# Editing an antibody Fv against a Cellvibrio TusA family sulfurtransferase

Target, a sulfurtransferase TusA family protein from Cellvibrio (possibly one domain of it): MKDQEAGIPAALKVVESAAALNCPVNLEVDARQLACPLPLLKAKQGLRALAVGELLRVWSTDAGSLKDFVSFAHITGQVLEGFYGQDGYYCFLIRKQS

Starting Fv: VH: QVQLQQSDAELVKPGASVKISCKASGYDLTESLIHWVKQKPEQGLEWIGYILDVLGLIKYNEKFKGKATLTADKSSSTAYMQLNSLTSEDSAVYFCKMNSDKYWGQGTTLTVSS VL: DIVMTQSQKFMSTSLGNRVSVTCKASQNVNRLVAWFQQKPGQSPKTLIYSASNRNSGVPDRFTGSGSGTDFTLTINNVQSEDLAEYFCQQSLGFPRTFGGGTKLEIK

Backbone model:
């Protein structure tokens, strides 16, 4: 199985430019330069403060972030709606669902 | 249900500053998304800004930049709004609220009197 | 700024009737609209968030609907305690903005 799509939700918008994820969000978390598990922990703190239907954007430079955020969203019932990732620079859009 | 308790009404002179507090028993408001709202008699509501202190996230309505400063204190689990350089236009009731929660703070009436 | 318009400033009704308070956004706000109730001399309460989600303890006769630009708060079986002003608010754009309010009177 080609792993380029390993665990990537079908609804996830994968983009080639971070500008394509430049949409209004309810909270924006800059977790760049932070090592695992801090990007995920900050995302959890943001989502805890949000209401169902609200949107979080997270910036990370941690190499494991995509797998971490995909797994987290799946386990907790949140929706990972967008992803940008090139050369260690990552951006995620996560919608609060539960 | 969380009950937000705000500091008492203030009567102040033009040019002064005031700091309004917002606290909830049993809750650490530094971990909550706290909004501040202004209401003048017979006028609508205006959003001042929000703070999520645990993440260092603060956002202001541009109309209130320089007028309002939002802070929070972890040790007291309290959120604050400071209003500076007060004029009669700042006379209003100010509310704190947790994001989508049902109950708002009881309101703090600010009267700026020359 | 996103303008939230409540074209009905005043509404008058009788006990038991059904009323609808409308709110129109100047641009798409998805479902990120909340409805607030403010009774005379009291602080506001959030009845509905994210267009249709009722806060705990809010009576079932309050329902929210809409998405995009057109939103409605419907009050079924109006009770005397529903005498209040009702505001909508969008929470998509910055700054957050409120509608001008709709005062509901009971005949």
């Amino acid at each position: 199985m080609k792993d380029q799509e390993a665990g990537i939700p079908a609804a996830l918008k994968v983009v080639e430019s971070a500008a394509a994820l430049n949409c209004p969000v309810n909270l924006e978390v800059d977790a760049r330069q932070l090592a695992c598990p801090l990007p995920l922990l900050k995302a959890k703190q943001g989502l805890r403060a949000l209401a169902v239907g609200e949107l979080l954007r997270v910036w990370s430079t941690d190499a494991g972030s995509l797998k971490d955020f995909v797994s987290f969203a799946h386990i907790t019932g949140q929706v990972l709606e967008g992803f940008y990732g090139q050369d260690g620079y990552y951006c995620f859009l996560i919608r609060k669902q539960s | 249900q969380v009950q937000l308790q705000q500091s008492d009404a203030e009567l102040v002179k033009p040019g002064a500053s005031v700091k309004i507090s917002c606290k909830a028993s049993g809750y650490d408001l530094t971990e909550s998304l706290i909004h501040w709202v202004k209401q003048k008699p017979e006028q609508g509501l205006e959003w001042i800004g929000y703070i999520l202190d645990v993440l260092g996230l603060i956002k202001y309505n541009e109309k209130f930049k320089g007028k309002a400063t939002l802070t929070a204190d972890k040790s007291s689990s309290t959120a604050y709004m400071q209003l500076n350089s007060l004029t009669s236009e700042d006379s209003a009731v100010y509310f704190c609220k947790m994001n989508s929660d049902k109950y708002w703070g009881q309101g703090t009436t600010l009267t700026v009197s020359s | 700024d996103i303008v939230m318009t409540q074209s009905q400033k005043f509404m008058s009704t009788s006990l038991g009737n059904r009323v609808s308070v409308t709110c129109k956004a100047s641009q798409n706000v998805n479902r990120l609209v909340a409805w607030f109730q403010q009774k005379p001399g009291q602080s506001p309460k959030t009845l509905i968030y994210s267009a249709s989600n009722r806060n705990s303890g809010v009576p079932d006769r309050f329902t929210g609907s809409g998405s995009g630009t057109d939103f409605t708060l419907t009050i079924n079986n109006v009770q005397s305690e529903d005498l209040a002003e009702y505001f909508c608010q969008q929470s998509l754009g910055f700054p957050r903005t409120f509608g001008g309010g709709t005062k509901l009177e009971i005949k």

The site spans a loop (P24 to N26), the following strand (L27 to V29), a helix face (K42 to A49) and the loop and strand beyond it (L50 to E54), with R95 nearby. Target residues carry no prefix, while H: and L: mark the binder's heavy and light chains, each numbered sequentially.

All structures and effects on binding are computed from a model's assessment of the interface, not measured. Each candidate is built on and compared with the reference, the best design up to that point.

## 1. H:N99S/L:S91K

With H:N99S/L:S91K, predicted affinity falls sharply. In the reference, H:N99 in CDR-H3 hydrogen-bonds to E54 and the A49 backbone, and the backbone of L:S91 in CDR-L3 bonds to N26. The candidate has no reliable pose, so its contacts are unknown. A long, charged lysine may be hard to accommodate, but the edits cannot be separated.

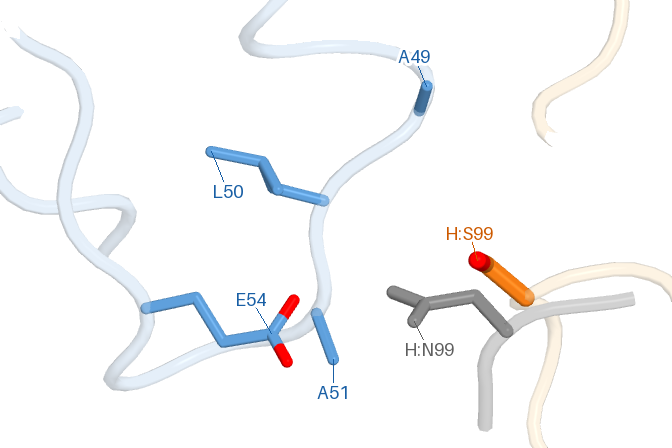
H:N99S laid onto the reference pose near A49 and E54, with the old side chain gray, the new one orange and target residues blue. Only one of the repeated predictions is pictured each time, with dashes for its possible hydrogen bonds; only those that persist from model to model count as bonds in the text.

## 2. H:L33I/L:L92Q

Predicted affinity falls with H:L33I/L:L92Q. In CDR-H1, H:I33 keeps leucine's contact with L27 and adds A49, while H:Y50 loses its hydrogen bond to the N26 backbone. L:Q92 still lies against P24, though a polar amide is probably a poorer partner than leucine for a proline ring.

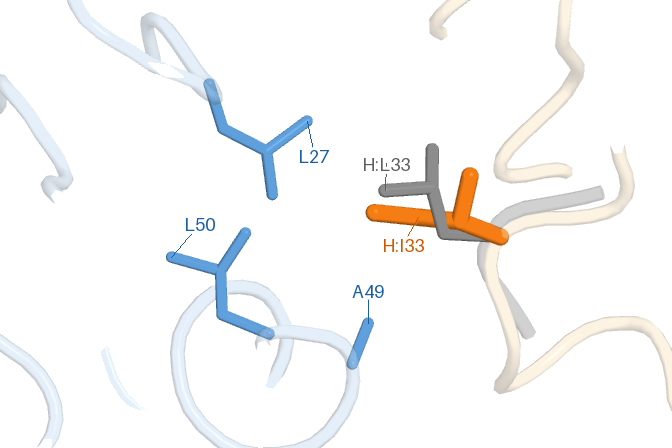
H:L33I with L27, A49 and L50.

## 3. H:L52F/H:L57Y

The CDR-H2 pair H:L52F/H:L57Y lowers predicted affinity. H:F52 extends from A49 to L27, Q45 and G46. H:Y57 packs against V29 and bonds to the D30 backbone, where leucine only grazed the strand. However, H:L33 and H:Y50 both lose L27, and H:Y50 loses its N26 bond, suggesting that the rings displace useful neighbors.

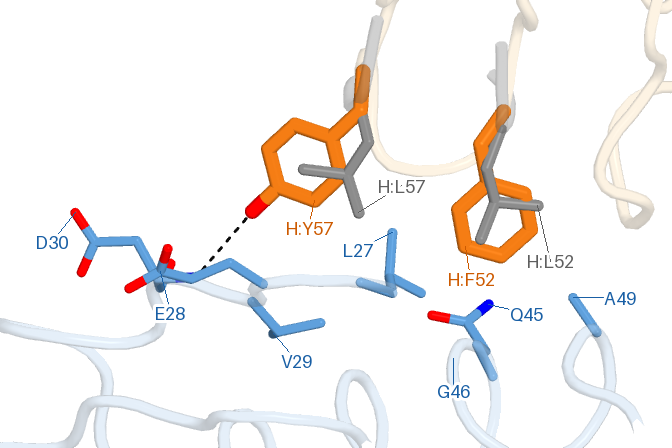
H:L52F/H:L57Y with L27 to D30, Q45, G46 and A49.

## 4. H:Y50K/H:S100G

For H:Y50K/H:S100G, predicted affinity drops steeply, and no dependable pose emerges. H:Y50 in the reference covers L27 and bonds to the N26 backbone, whereas H:S100 only brushes A51. Replacing the ring with a charge beside a leucine is a plausible cause, although glycine could also loosen CDR-H3.

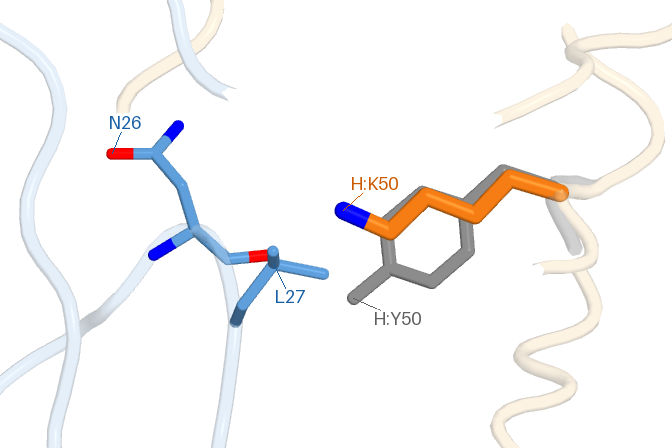
H:Y50K laid onto the reference pose beside N26 and L27.

## 5. L:L92Y

L:L92Y raises predicted affinity and becomes the reference. This CDR-L3 position rests on P24 both before and after. Aromatic faces stack well on proline rings, so the gain probably reflects a better fit to the same partner.

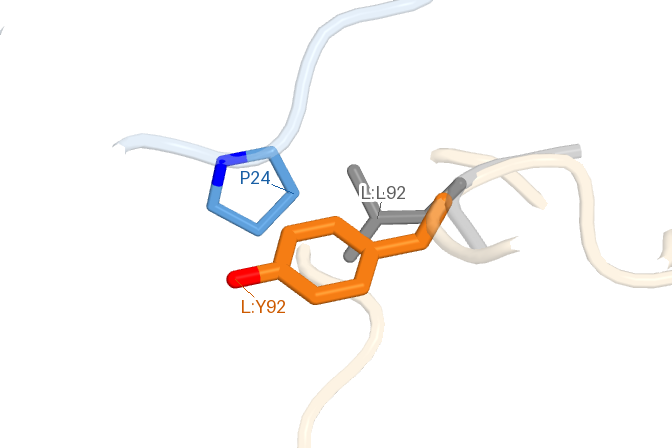
L:L92Y beside P24.

## 6. H:N99D/L:S50V

H:N99D/L:S50V brings a large fall in predicted affinity. No pose is trustworthy, so any explanation rests on the old contacts. Aspartate would put a negative charge beside E54 and cannot donate asparagine's hydrogen bonds. In CDR-L2, valine lacks the hydroxyl that L:S50 offers the V52 backbone. Either edit could be responsible.

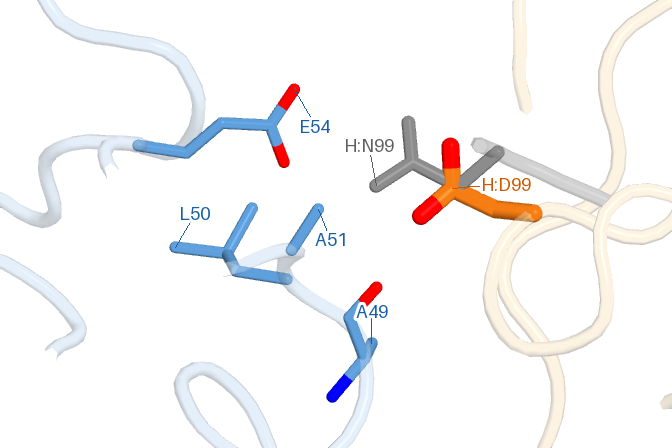
H:N99D laid onto the reference pose near A49 and E54.

## 7. L:S91H/L:G93N

Predicted affinity rises with L:S91H/L:G93N, and both edits are carried forward. L:H91 retains the backbone bond to N26, and now also packs against and hydrogen-bonds to E54. L:N93 reaches P24, where glycine had no steady contact, and L:F94 settles on N26. Together these gains apparently outweigh the loss of the H:Y50 bond to N26 and of L:L32 packing on E54.

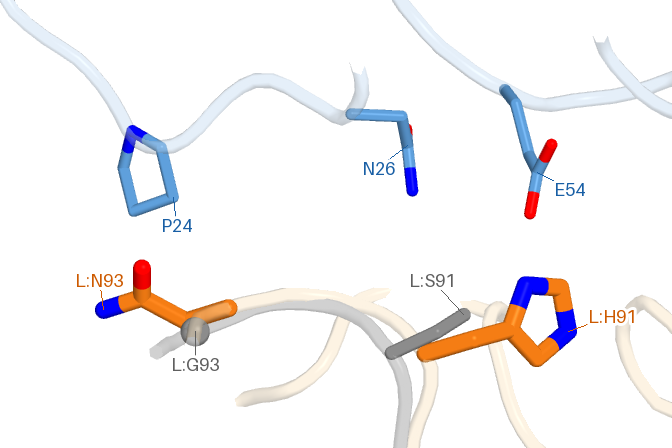
L:S91H/L:G93N with P24, N26 and E54.

## 8. H:L55F/L:L32I

With H:L55F/L:L32I, predicted affinity is far lower, and the complex cannot be modelled with confidence. In the reference, H:L55 in CDR-H2 lies along K42 and Q45, and L:L32 in CDR-L1 sits against G53. Both edits stay hydrophobic, so the trouble may be shape, from either the larger ring or the shifted branch.

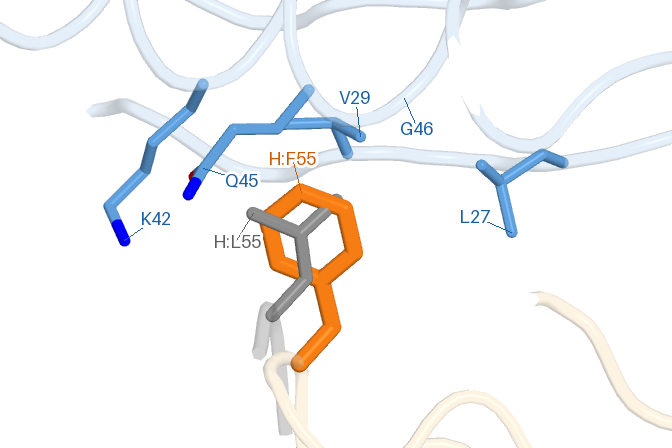
H:L55F with L27, V29, K42, Q45 and G46.

## 9. H:L52W/L:F94W

Predicted affinity falls a long way with H:L52W/L:F94W. The reference has H:L52 against L27 and A49, and L:F94 against N26, while the candidate finds no convincing pose. Tryptophan may be too large at either position, which for H:52 would agree with the apparent crowding in candidate 3.

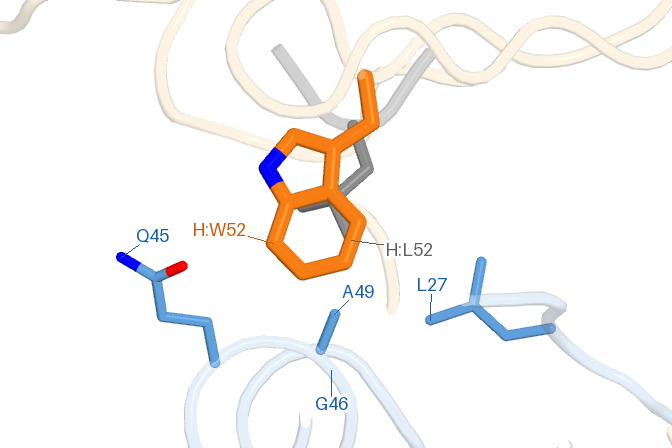
H:L52W with L27, Q45, G46 and A49.

## 10. H:L55D/L:N53Y

H:L55D/L:N53Y lowers predicted affinity. H:D55 trades leucine's packing along K42 and Q45 for a salt bridge to K42. In CDR-L2, L:Y53 packs against V52, which asparagine scarcely reached. Elsewhere, H:L57 gains L27 as H:L33 loses it, H:S100 bonds to E54, and H:D101 meets A51. A salt bridge competing with water may not repay the lost nonpolar cover.

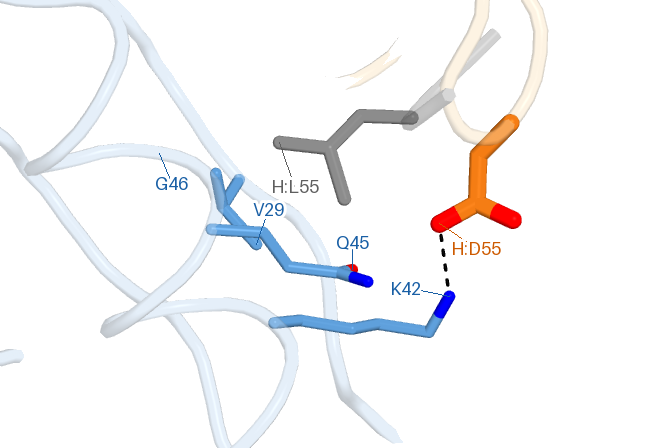
H:L55D with V29, K42, Q45 and G46.

## 11. H:L57I/L:R96Y

H:L57I/L:R96Y lifts predicted affinity, making this candidate the reference. H:I57 packs against L27 and V29, which leucine only skimmed, so its branched shape seems to suit this hydrophobic strand surface. In CDR-L3, L:Y96 hydrogen-bonds to N26, replacing an arginine that hardly engaged N26 or E54. H:Y50 regains its N26 backbone bond, and H:L33 leaves L27. Neither edit can take sole credit.

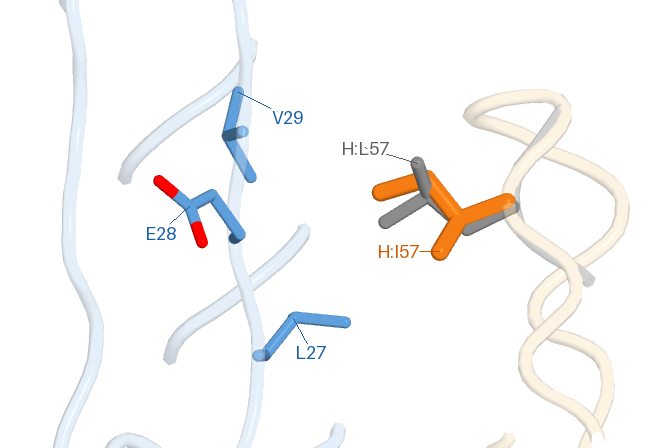
H:L57I with L27, E28 and V29.

## 12. H:N99T

Predicted affinity holds steady with H:N99T, and the reference stays. Threonine gives up the hydrogen bonds to A49 and E54 and packs against A51 instead. Those bonds therefore look replaceable here, and their loss alone may not explain candidates 1 and 6.

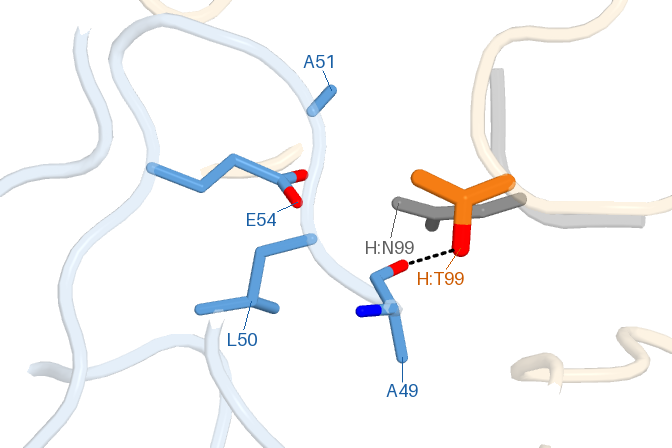
H:N99T with A49, L50, A51 and E54.

## 13. L:Y96F

L:Y96F leaves predicted affinity about level and is not kept. Without the hydroxyl, the bond to N26 disappears and the ring makes only faint contact. This suggests that the gain in candidate 11 comes from H:I57, the aromatic ring or the removal of arginine, more than from that bond.

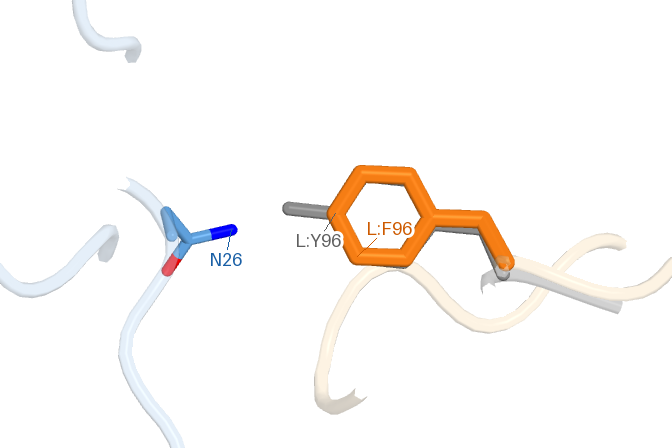
L:Y96F beside N26.

## 14. H:V54I/L:Y49L

With H:V54I/L:Y49L, predicted affinity is essentially unchanged, so neither edit is kept. In CDR-H2, H:I54 firms up a marginal contact with Q45, while the framework residue L:L49 largely lets go of A51. H:S100 picks up A51, but H:L33 loses A49 and L:L32 loses G53. The gains and losses may cancel.

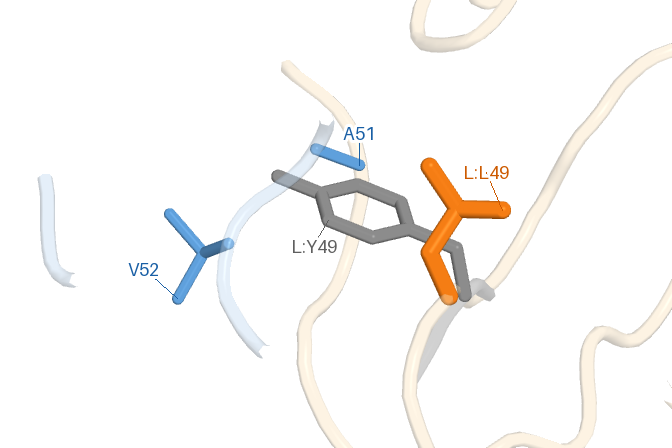
L:Y49L with A51 and V52.

## 15. L:N30Q

L:N30Q makes little difference to predicted affinity, and the reference stands. The longer amide in CDR-L1 hydrogen-bonds to R95, where asparagine had no lasting contact. A bond between flexible side chains at the edge of the site probably offers little advantage over water.

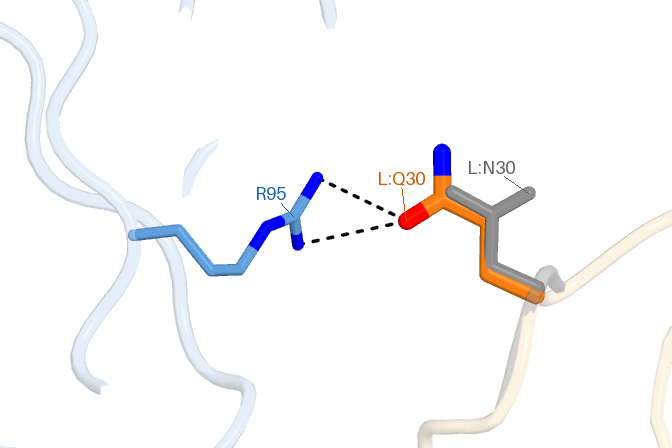
L:N30Q beside R95.

## 16. L:Y92F

Predicted affinity stays about the same with L:Y92F, so tyrosine remains. Phenylalanine rests on P24 just as tyrosine does, which points to the ring, not the hydroxyl, as the source of the gain in candidate 5.

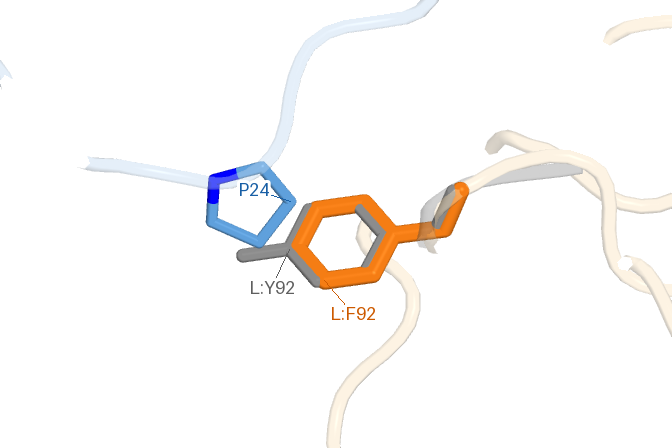
L:Y92F beside P24.

## 17. H:L33S/H:L55R

H:L33S/H:L55R sends predicted affinity sharply down. H:S33 keeps contact with A49 and adds a bond to its backbone. H:R55 loses K42 and only brushes Q45, perhaps because the lysine repels it. H:L52 also loses L27, while L:Y49 shifts from A51 to V52 and H:N99 meets A51. Reduced hydrophobic cover is a likely cost of the pair.

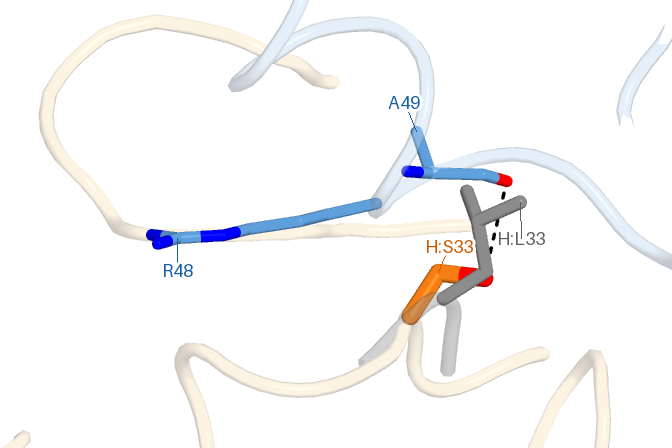
H:L33S near R48 and A49, with the old binder laid onto the new pose.

## 18. H:L33Y/H:I57N

Predicted affinity falls with H:L33Y/H:I57N. H:Y33 adds L50 to its A49 packing and bonds to the N26 backbone, but H:Y50 loses both N26 and L27, as though displaced. H:N57 keeps L27 and bonds to the E28 backbone, yet gives up V29. H:V54 gains Q45. The new contacts apparently fail to make up for the lost packing along the strand.

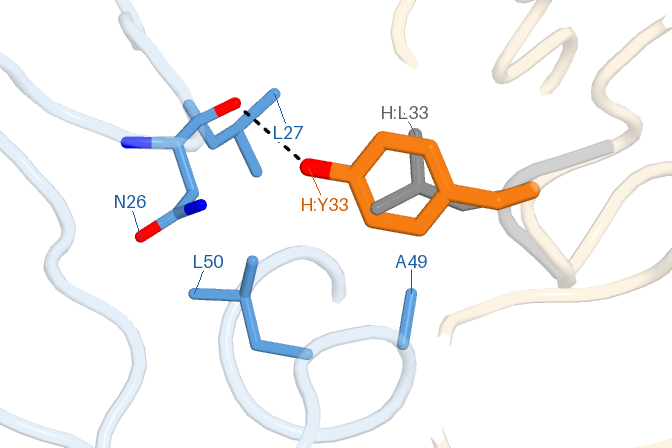
H:L33Y with N26, L27, A49 and L50.

## The best design and what the target favors

Candidate 11 is the best overall. It carries H:L57I/L:S91H/L:L92Y/L:G93N/L:R96Y, with a confidently modelled interface and a predicted affinity far above that of the start.

Final Fv: VH: QVQLQQSDAELVKPGASVKISCKASGYDLTESLIHWVKQKPEQGLEWIGYILDVLGIIKYNEKFKGKATLTADKSSSTAYMQLNSLTSEDSAVYFCKMNSDKYWGQGTTLTVSS VL: DIVMTQSQKFMSTSLGNRVSVTCKASQNVNRLVAWFQQKPGQSPKTLIYSASNRNSGVPDRFTGSGSGTDFTLTINNVQSEDLAEYFCQQHYNFPYTFGGGTKLEIK

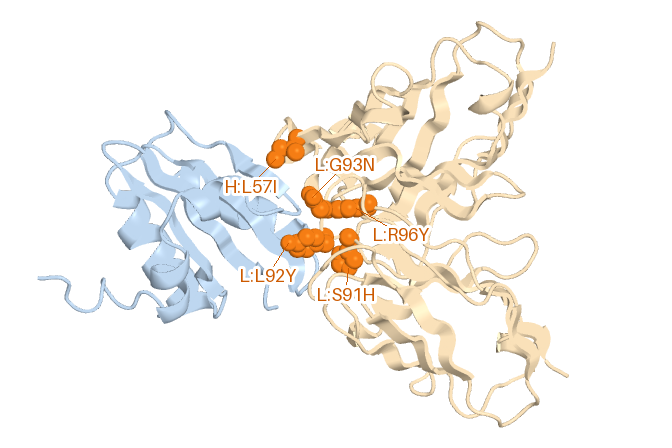
The final complex, with the target pale blue, the binder pale orange and side chains that differ from the start as orange spheres.

On the heavy chain, the predictions favor medium-sized aliphatic side chains: H:L33 and H:L52 on A49, H:L55 along K42 and Q45, and H:I57 on L27 and V29, with the H:Y50 ring also covering L27. Bulkier or more polar replacements at these positions appear only in candidates with lower predicted affinity, though always alongside a second edit. H:99 accepts asparagine or threonine.

On the light chain, the clearest preference is an aromatic ring at L:92 against P24. The favored design also has L:H91 engaging E54, L:N93 beside P24, L:F94 on N26, and tyrosine at L:96, where phenylalanine does about as well. L:L32, L:Y49 and L:S50 meet the stretch from A51 to E54.

The predictions argue against crowding H:Y50, placing charges at H:55 and trading snug nonpolar packing for extra hydrogen bonds or salt bridges.